Fitting a minibinder to glycine cleavage system H protein

This site on the glycine cleavage system H protein of a Planctomycetota bacterium sets a few greasy side chains among many acidic ones. A binder must cover the former without stranding the latter, since burying an unpaired charge is costly. All structures and binding effects here are computed, not measured.

Target: MGRPDGYRYLKTHEWARVEGEFTYIGLSDYAIRHLSDLVFLDLPDVGQDIMQNEPVGEIESVKAVSDLYAPMTGEVVERNDRLIEELETLKKDPWNEGWMLKVRMEKPSEFDNLLDDAAYQRVVDSSE

Starting binder, 79 residues: GMIERAKRFLEEFERRFGEVPDYIRKPVEFLIFRARREGMSDEQIRERLRRILEFYAKHSRSLPEEMVEFLFEWAERLR

Backbone model:
């Protein structure tokens, strides 16, 4: 399998991992593989509020423009601005270096309603 | 039309600075490609180009100030 321990997911393939009062947000390797060549990543500004299951940004590949959805509600405290200049990082390491947003959680219990690894694997399996 | 304006952006950027950073060039070139293939309206092209330029002007960490100013000036003209 190879996905990191402790991450949880939306059905739309965004992941969250919690560190203290913060969560990091990104996109799974499954999603990245299926987007093909990446051309643009549009992310919210630091200071913006985001809400679980609401669109927060976009990722564009040569095949499609897809919305990115927030897995957790909170305030964006950091954006991975190095990533927008080097999108191939997402293909190399979508889990550690490929994080997109760091969010101060407003509703930490929302993590409990995200898909754990086993439930997310079922999403991946049904997409095959 | 706006396909020609997007091309002019790339040409003017390159003329002024000697190159266009890949992370700016790729989305603009792809916009031109999609615009032709999908028959995008001038309004759709204008808004997408403006968004790309404004986004990098605000958020790139590696661009020199004069490039940032050039991007903002172009984005403003596209409003």
């Amino acid at each position: 399998m190879g996905r990191p321990d402790g991450y949880r997911y939306l059905k739309t393939h965004e992941w969250a991992r919690v560190e203290g009062e913060f969560t990091y947000i990104g996109l799974s390797d499954y999603a990245i593989r299926h987007l093909s060549d990446l051309v643009f990543l549009d992310l919210p500004d630091v200071g913006q509020d985001i809400m679980q299951n609401e669109p927060v940004g976009e990722i564009e590949s040569v095949k499609a423009v897809s919305d990115l959805y927030a897995p957790m509600t909170g305030e964006v405290v950091e954006r991975n601005d190095r990533l927008i200049e080097e999108l191939e990082t997402l293909k190399k390491d979508p889990w550690n270096e490929g994080w997109m947003l760091k969010v101060r959680m407003e509703k930490p219990s929302e993590f409990d309603n995200l898909l754990d690894d086993a439930a997310y694997q079922r999403v991946v399996d049904s997409s095959e | 039309g706006m396909i020609e304006r997007a091309k002019r952006f790339l040409e003017e950027f390159e003329r002024r600075f000697g190159e266009v950073p890949d992370y700016i060039r790729k989305p603009v070139e792809f916009l031109i490609f999609r615009a032709r293939r999908e028959g995008m309206s001038d309004e759709q092209i204008r808004e997408r180009l403006r968004r790309i330029l404004e986004f990098y002007a605000k958020h790139s960490r590696s661009l020199p100030e004069e490039m940032v100013e050039f991007l903002f000036e172009w984005a403003e003209r596209l409003r």

Each variant carries two binder mutations and is compared with the incumbent, the best design so far, initially the starting binder.

After Arg51Ala and Tyr56Arg, does the binder hold the target more or less avidly? Arg51 forms a salt bridge with target Asp42; Tyr56 packs against target Phe40 and Ile84 and hydrogen-bonds to the latter's backbone.

Prediction: Far less avidly, it seems. No reliable pose emerges. Losing an ion pair and putting charge on a greasy patch could both contribute.

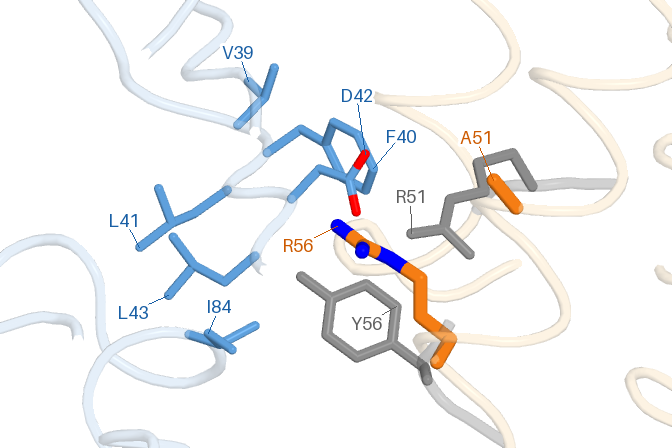
Tyr56Arg and Arg51Ala near target Phe40, Asp42 and Ile84, with old side chains gray, new ones orange and target residues blue. These views use one predicted model apiece and draw its polar contacts as dashes; the text counts only contacts that most of the models share.

Are Arg48Phe and Ser62Thr worth making? Arg48 pairs with target Glu58 and Glu60, and Ser62 hydrogen-bonds to target Glu85.

Prediction: Probably not; binding is expected to fall. The placement is uncertain, but phenylalanine cannot replace arginine's salt bridges.

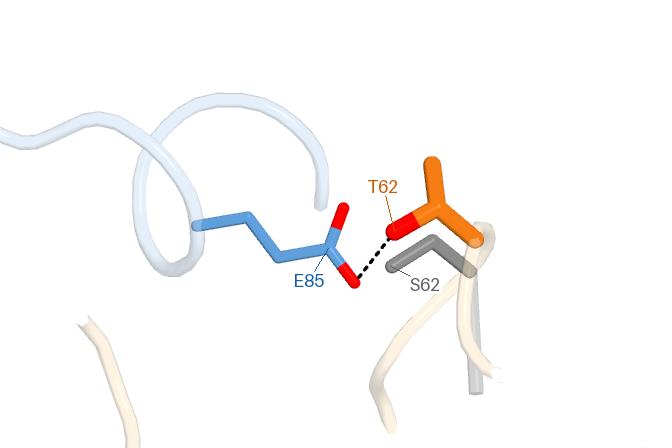
Ser62Thr beside target Glu85.

Do Phe30Tyr and Ile52Met hurt binding? Phe30 rests against target Glu60 and Val62, and Ile52 against target Phe40.

Prediction: Yes, badly. These modest substitutions leave no dependable complex, so contacts cannot explain the loss.

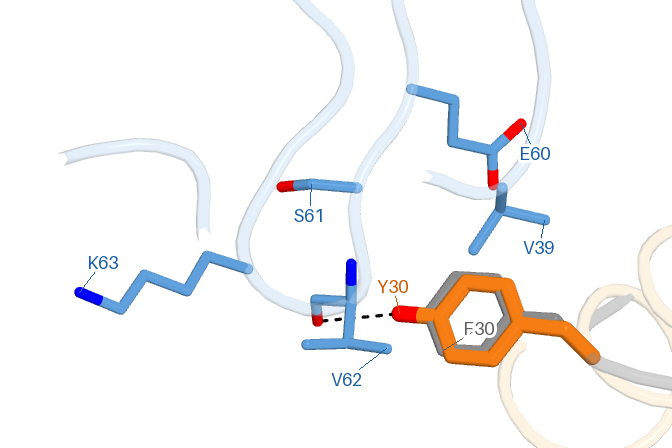
Phe30Tyr near target Val39, Glu60 and Val62.

With Arg48Ile and Lys58Arg, is binding tighter or looser? Arg48 bridges target Glu58 and Glu60, while Lys58 has no lasting target contact.

Prediction: Much looser, it seems. The pose is unresolved; removing the charge at binder position 48 is the likelier cause.

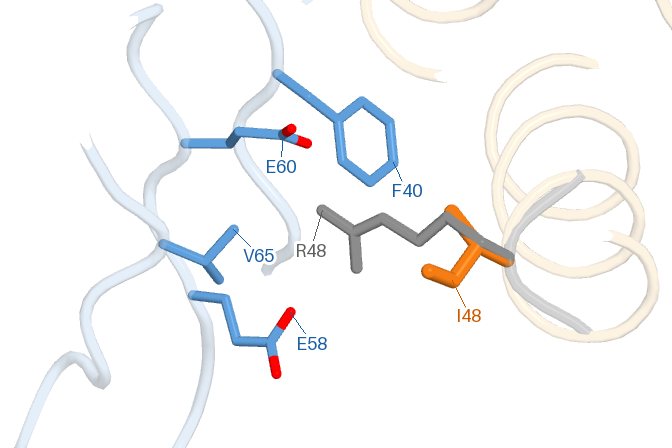
Arg48Ile, overlaid on the incumbent's pose, near target Glu58 and Glu60.

Would Tyr23His and His59Glu pay off? Tyr23 lies against target Glu85, and His59 hydrogen-bonds to target Asp45 and Arg79.

Prediction: Probably not; a large loss is expected. No trustworthy pose results, though the new glutamate could repel target Asp45.

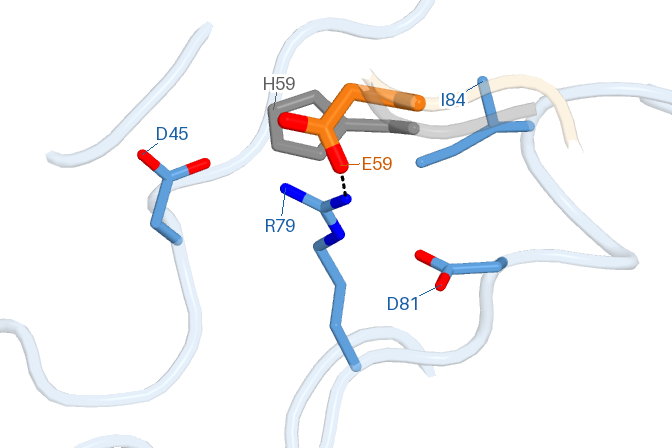
His59Glu near target Asp45, Arg79 and Asp81.

Do Tyr23His and Pro27Glu weaken binding? Tyr23 contacts target Glu85, and Pro27 sits against target Phe40.

Prediction: Yes, greatly. The model finds no convincing arrangement. A carboxylate may suit Phe40 poorly, but Tyr23His could also be responsible.

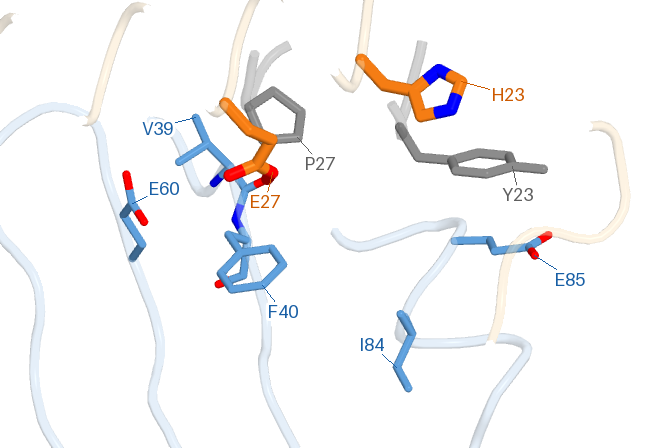
Pro27Glu and Tyr23His near target Phe40 and Glu85.

After Phe30Arg and Lys58Arg, does affinity rise or fall? Phe30 packs against target Glu60 and Val62; Lys58 has no steady partner.

Prediction: Apparently neither. Arg30 lies along target Val39 and Val62 and hydrogen-bonds to the Val62 backbone, perhaps compensating for the lost ring. Arg58 stays unengaged, and the incumbent stands.

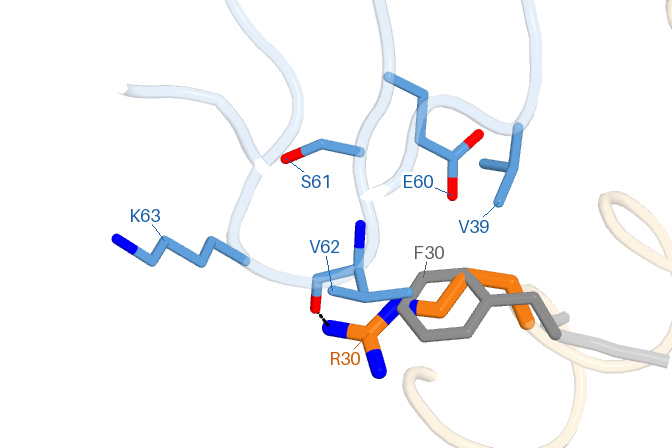
Phe30Arg near target Val39, Glu60 and Val62.

Is it worth trying Arg48Asn with Ser62Tyr? Arg48 pairs with target Glu58 and Glu60, and Ser62 bonds to target Glu85 through backbone and side chain.

Prediction: Probably not; binding should drop steeply. With no reliable pose, the lost charge and a bulky ring in the binder's loop are both suspects.

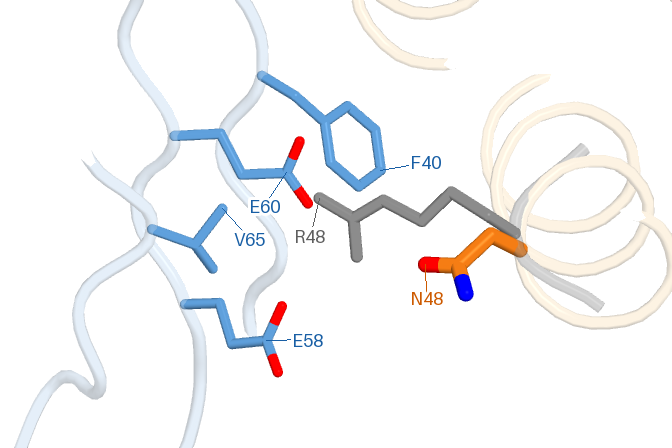
Arg48Asn near target Glu58 and Glu60.

Do Phe55Tyr and Tyr56Phe harm binding? Both original rings cover target Phe40 and Ile84; Phe55 also touches target Asp42, and Tyr56 bonds to the Ile84 backbone.

Prediction: No, binding is essentially unchanged. Tyr55 gains a hydrogen bond to the target's Leu43 backbone while Phe56 gives up the one to Ile84, plausibly an even trade. Neither mutation is kept from this variant.

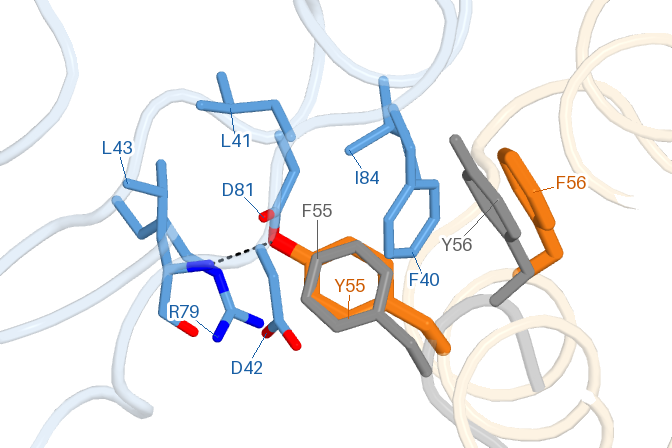
Phe55Tyr and Tyr56Phe near target Phe40, Leu43 and Ile84.

After Phe30Asp and Ser60Asn, is binding more or less avid? Phe30 leans on target Glu60 and Val62, and Ser60 hydrogen-bonds to target Glu85.

Prediction: Far less avid, it seems. The pose is doubtful, but aspartate would plausibly lose packing and repel target Glu60.

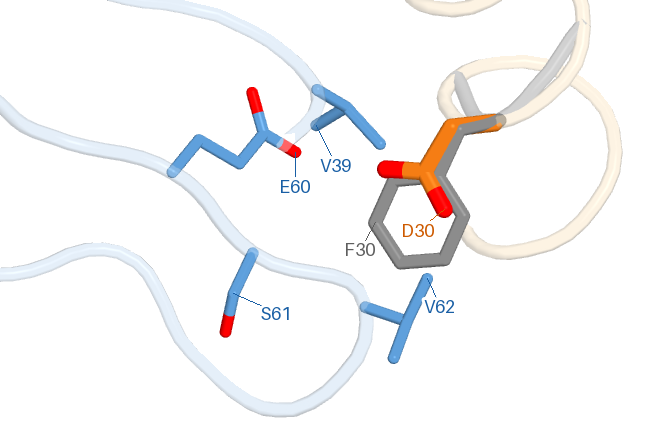
Phe30Asp, overlaid on the incumbent's pose, near target Glu60 and Val62.

Are Arg48Glu and His59Arg worthwhile? Arg48 pairs with target Glu58 and Glu60; His59 bonds to target Asp45 and Arg79.

Prediction: Probably not; weaker binding is expected. No firm pose emerges, and each mutation could bring like charges together.

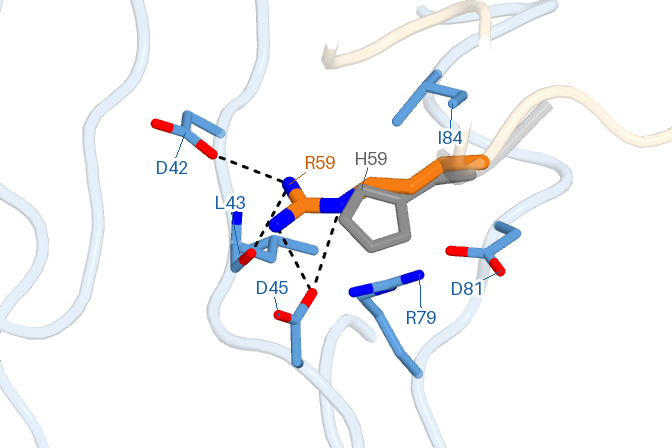
His59Arg near target Asp45, Arg79 and Asp81.

Do Arg51Phe and Phe55Tyr hurt binding? Arg51 pairs with target Asp42, and Phe55 covers target Phe40, Asp42 and Ile84.

Prediction: No, they help greatly. Phe51 packs against target Phe40 and Asp42, while Tyr55 hydrogen-bonds to target Arg79 and the backbones of Leu41 and Leu43. Fuller coverage of Phe40 and a well-partnered hydroxyl likely outweigh the lost Asp42 salt bridge. Binder Arg48 also lets go of target Glu58, Tyr56 of the Ile84 backbone, and His59 of its bond to Arg79. Both mutations enter the new incumbent and share the credit.

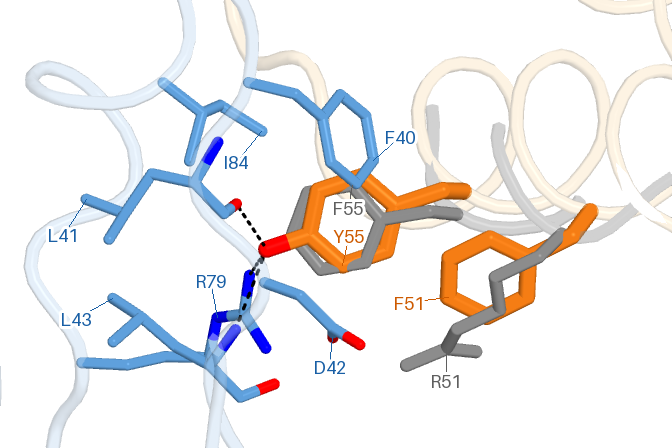
Phe55Tyr and Arg51Phe near target Phe40, Leu41, Asp42, Leu43 and Arg79.

With Tyr23Phe and Ser60Met, does the grip tighten or loosen? Tyr23 packs against target Glu85, to which Ser60 hydrogen-bonds.

Prediction: It seems to loosen greatly. Phe23 keeps its contact, but Met60 trades the hydrogen bond for packing against target Asp81, Ile84 and Glu85. Its bulk may disturb the neighbors, since binder Phe51, Tyr55 and Tyr56 each lose a contact.

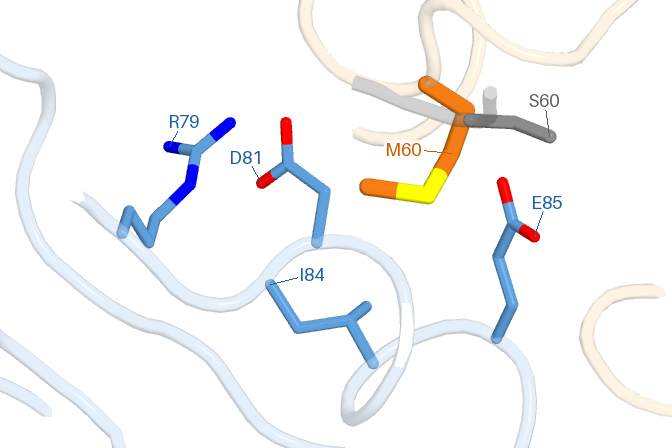
Ser60Met near target Asp81, Ile84 and Glu85.

Would Phe30Ala and Arg61Lys be worth it? Phe30 now covers target Val39, Glu60 and Val62; Arg61 touches target Asp81 and bonds through its backbone to target Glu85.

Prediction: Probably not; binding is expected to decline. Ala30 only grazes Val39 and Glu60. Lys61 adds a salt bridge to Asp81, apparently too little to offset the lost packing and the bonds that binder Lys58 and His59 lose to target Asp45.

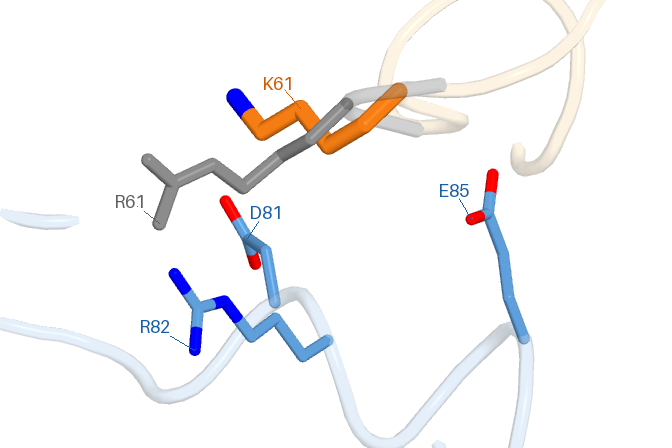
Arg61Lys near target Asp81, Arg82 and Glu85.

Do Phe30Asp and Tyr55Met damage binding? Phe30 covers target Val39, Glu60 and Val62, while Tyr55 spans target Phe40 and Ile84 and bonds to Leu41, Leu43 and Arg79.

Prediction: Yes, severely. No credible pose remains, plausibly because two rings and the tyrosine's hydroxyl disappear together.

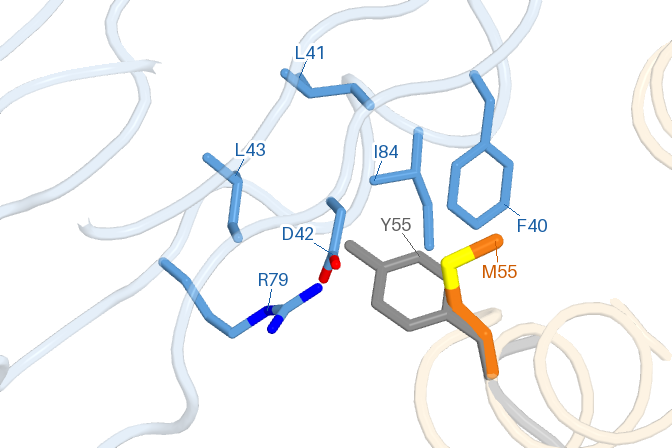
Tyr55Met, overlaid on the incumbent's pose, near target Phe40, Leu41, Leu43 and Arg79.

After Tyr56Phe and His59Tyr, is binding stronger or weaker? Tyr56 packs against target Phe40 and Ile84; His59 bonds to target Asp45 and rests on Arg79.

Prediction: Stronger, it seems. Phe56 keeps the packing, and dropping a hydroxyl that no longer bonds to the target probably costs little. Tyr59 retains the Asp45 bond and lies against target Asp45, Arg79 and Asp81. That broader contact may explain the gain, though it is not tested alone. This variant becomes the incumbent.

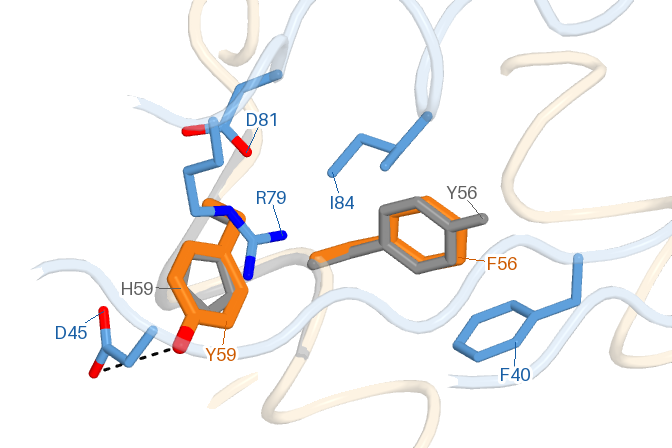
His59Tyr and Tyr56Phe near target Phe40, Asp45, Arg79, Asp81 and Ile84.

Are Ile52Lys and Ser60Ala worth adopting? Ile52 just brushes target Phe40, and Ser60 hydrogen-bonds to target Glu85.

Prediction: Probably not; binding should fall. Lys52 packs against Phe40 and pairs with target Glu60, but binder Arg34 loses its own bridge to Glu60, so that gain may be merely an exchange. Ala60 touches Glu85 without the hydrogen bond.

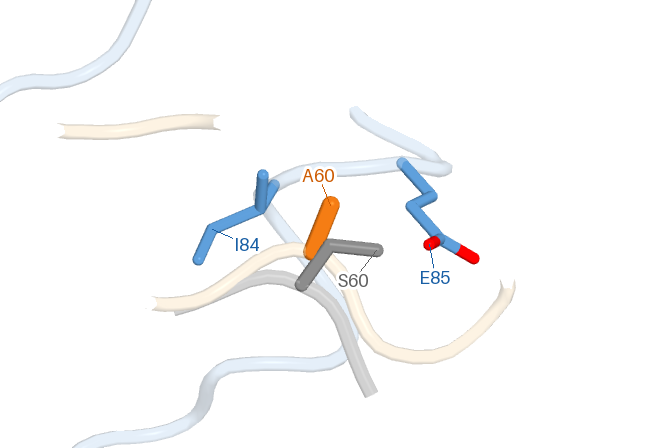
Ser60Ala beside target Ile84 and Glu85.

Do Lys26Glu and Arg61Lys impair binding? Lys26 hydrogen-bonds to the target's Leu38 backbone, and Arg61 contacts target Asp81 and Glu85.

Prediction: Yes, considerably. Glu26 finds no steady partner. Lys61 keeps arginine's contacts, although binder Tyr59 slips off Asp81. Exchanging a hydrogen-bond donor for an acid near an acidic surface is the likelier cause.

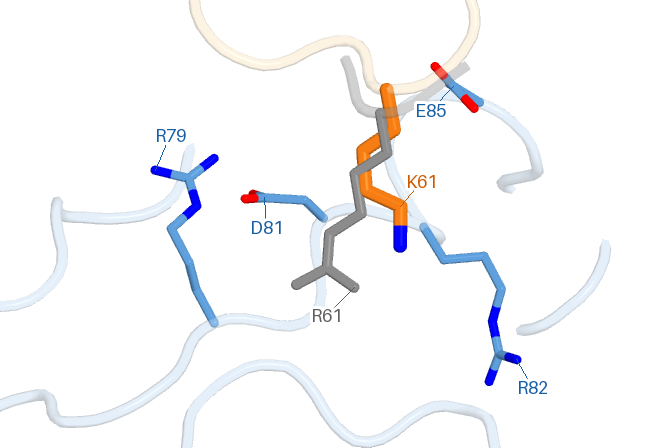
Arg61Lys near target Asp81, Arg82 and Glu85.

The best design carries Arg51Phe, Phe55Tyr, Tyr56Phe and His59Tyr. It has a confidently modelled interface and is predicted to bind far better than the starting binder.

Final binder: GMIERAKRFLEEFERRFGEVPDYIRKPVEFLIFRARREGMSDEQIRERLRFILEYFAKYSRSLPEEMVEFLFEWAERLR

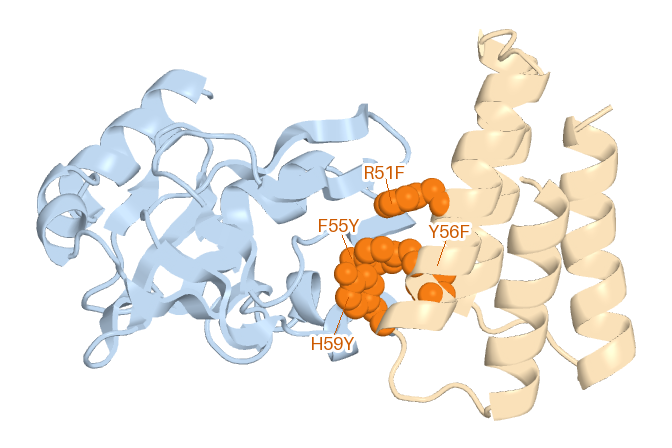
The final complex, with the target pale blue, the binder pale orange and the changed side chains as orange spheres.

The predictions favor an aromatic core over target Phe40 and Ile84: phenylalanine at binder positions 51 and 56, and tyrosine at 55, whose hydroxyl can reach exposed backbone. Tyrosine at 59 suits the target's Asp45, Arg79 and Asp81. Binder position 30 appears to want a side chain that reaches target Val39 and Val62, as phenylalanine and arginine do, though the variant with tyrosine fares badly.

Around that core, they favor keeping binder Arg34 and Arg48 opposite target Glu60, Lys26 by the target's Leu38 backbone, and small, hydrogen-bonding Ser60 and Ser62 beside target Glu85. They disfavor new acids at the interface, stripping rings from the core, and bulk in place of those serines. Because every mutation is tested with a partner, these preferences for single positions remain inferences.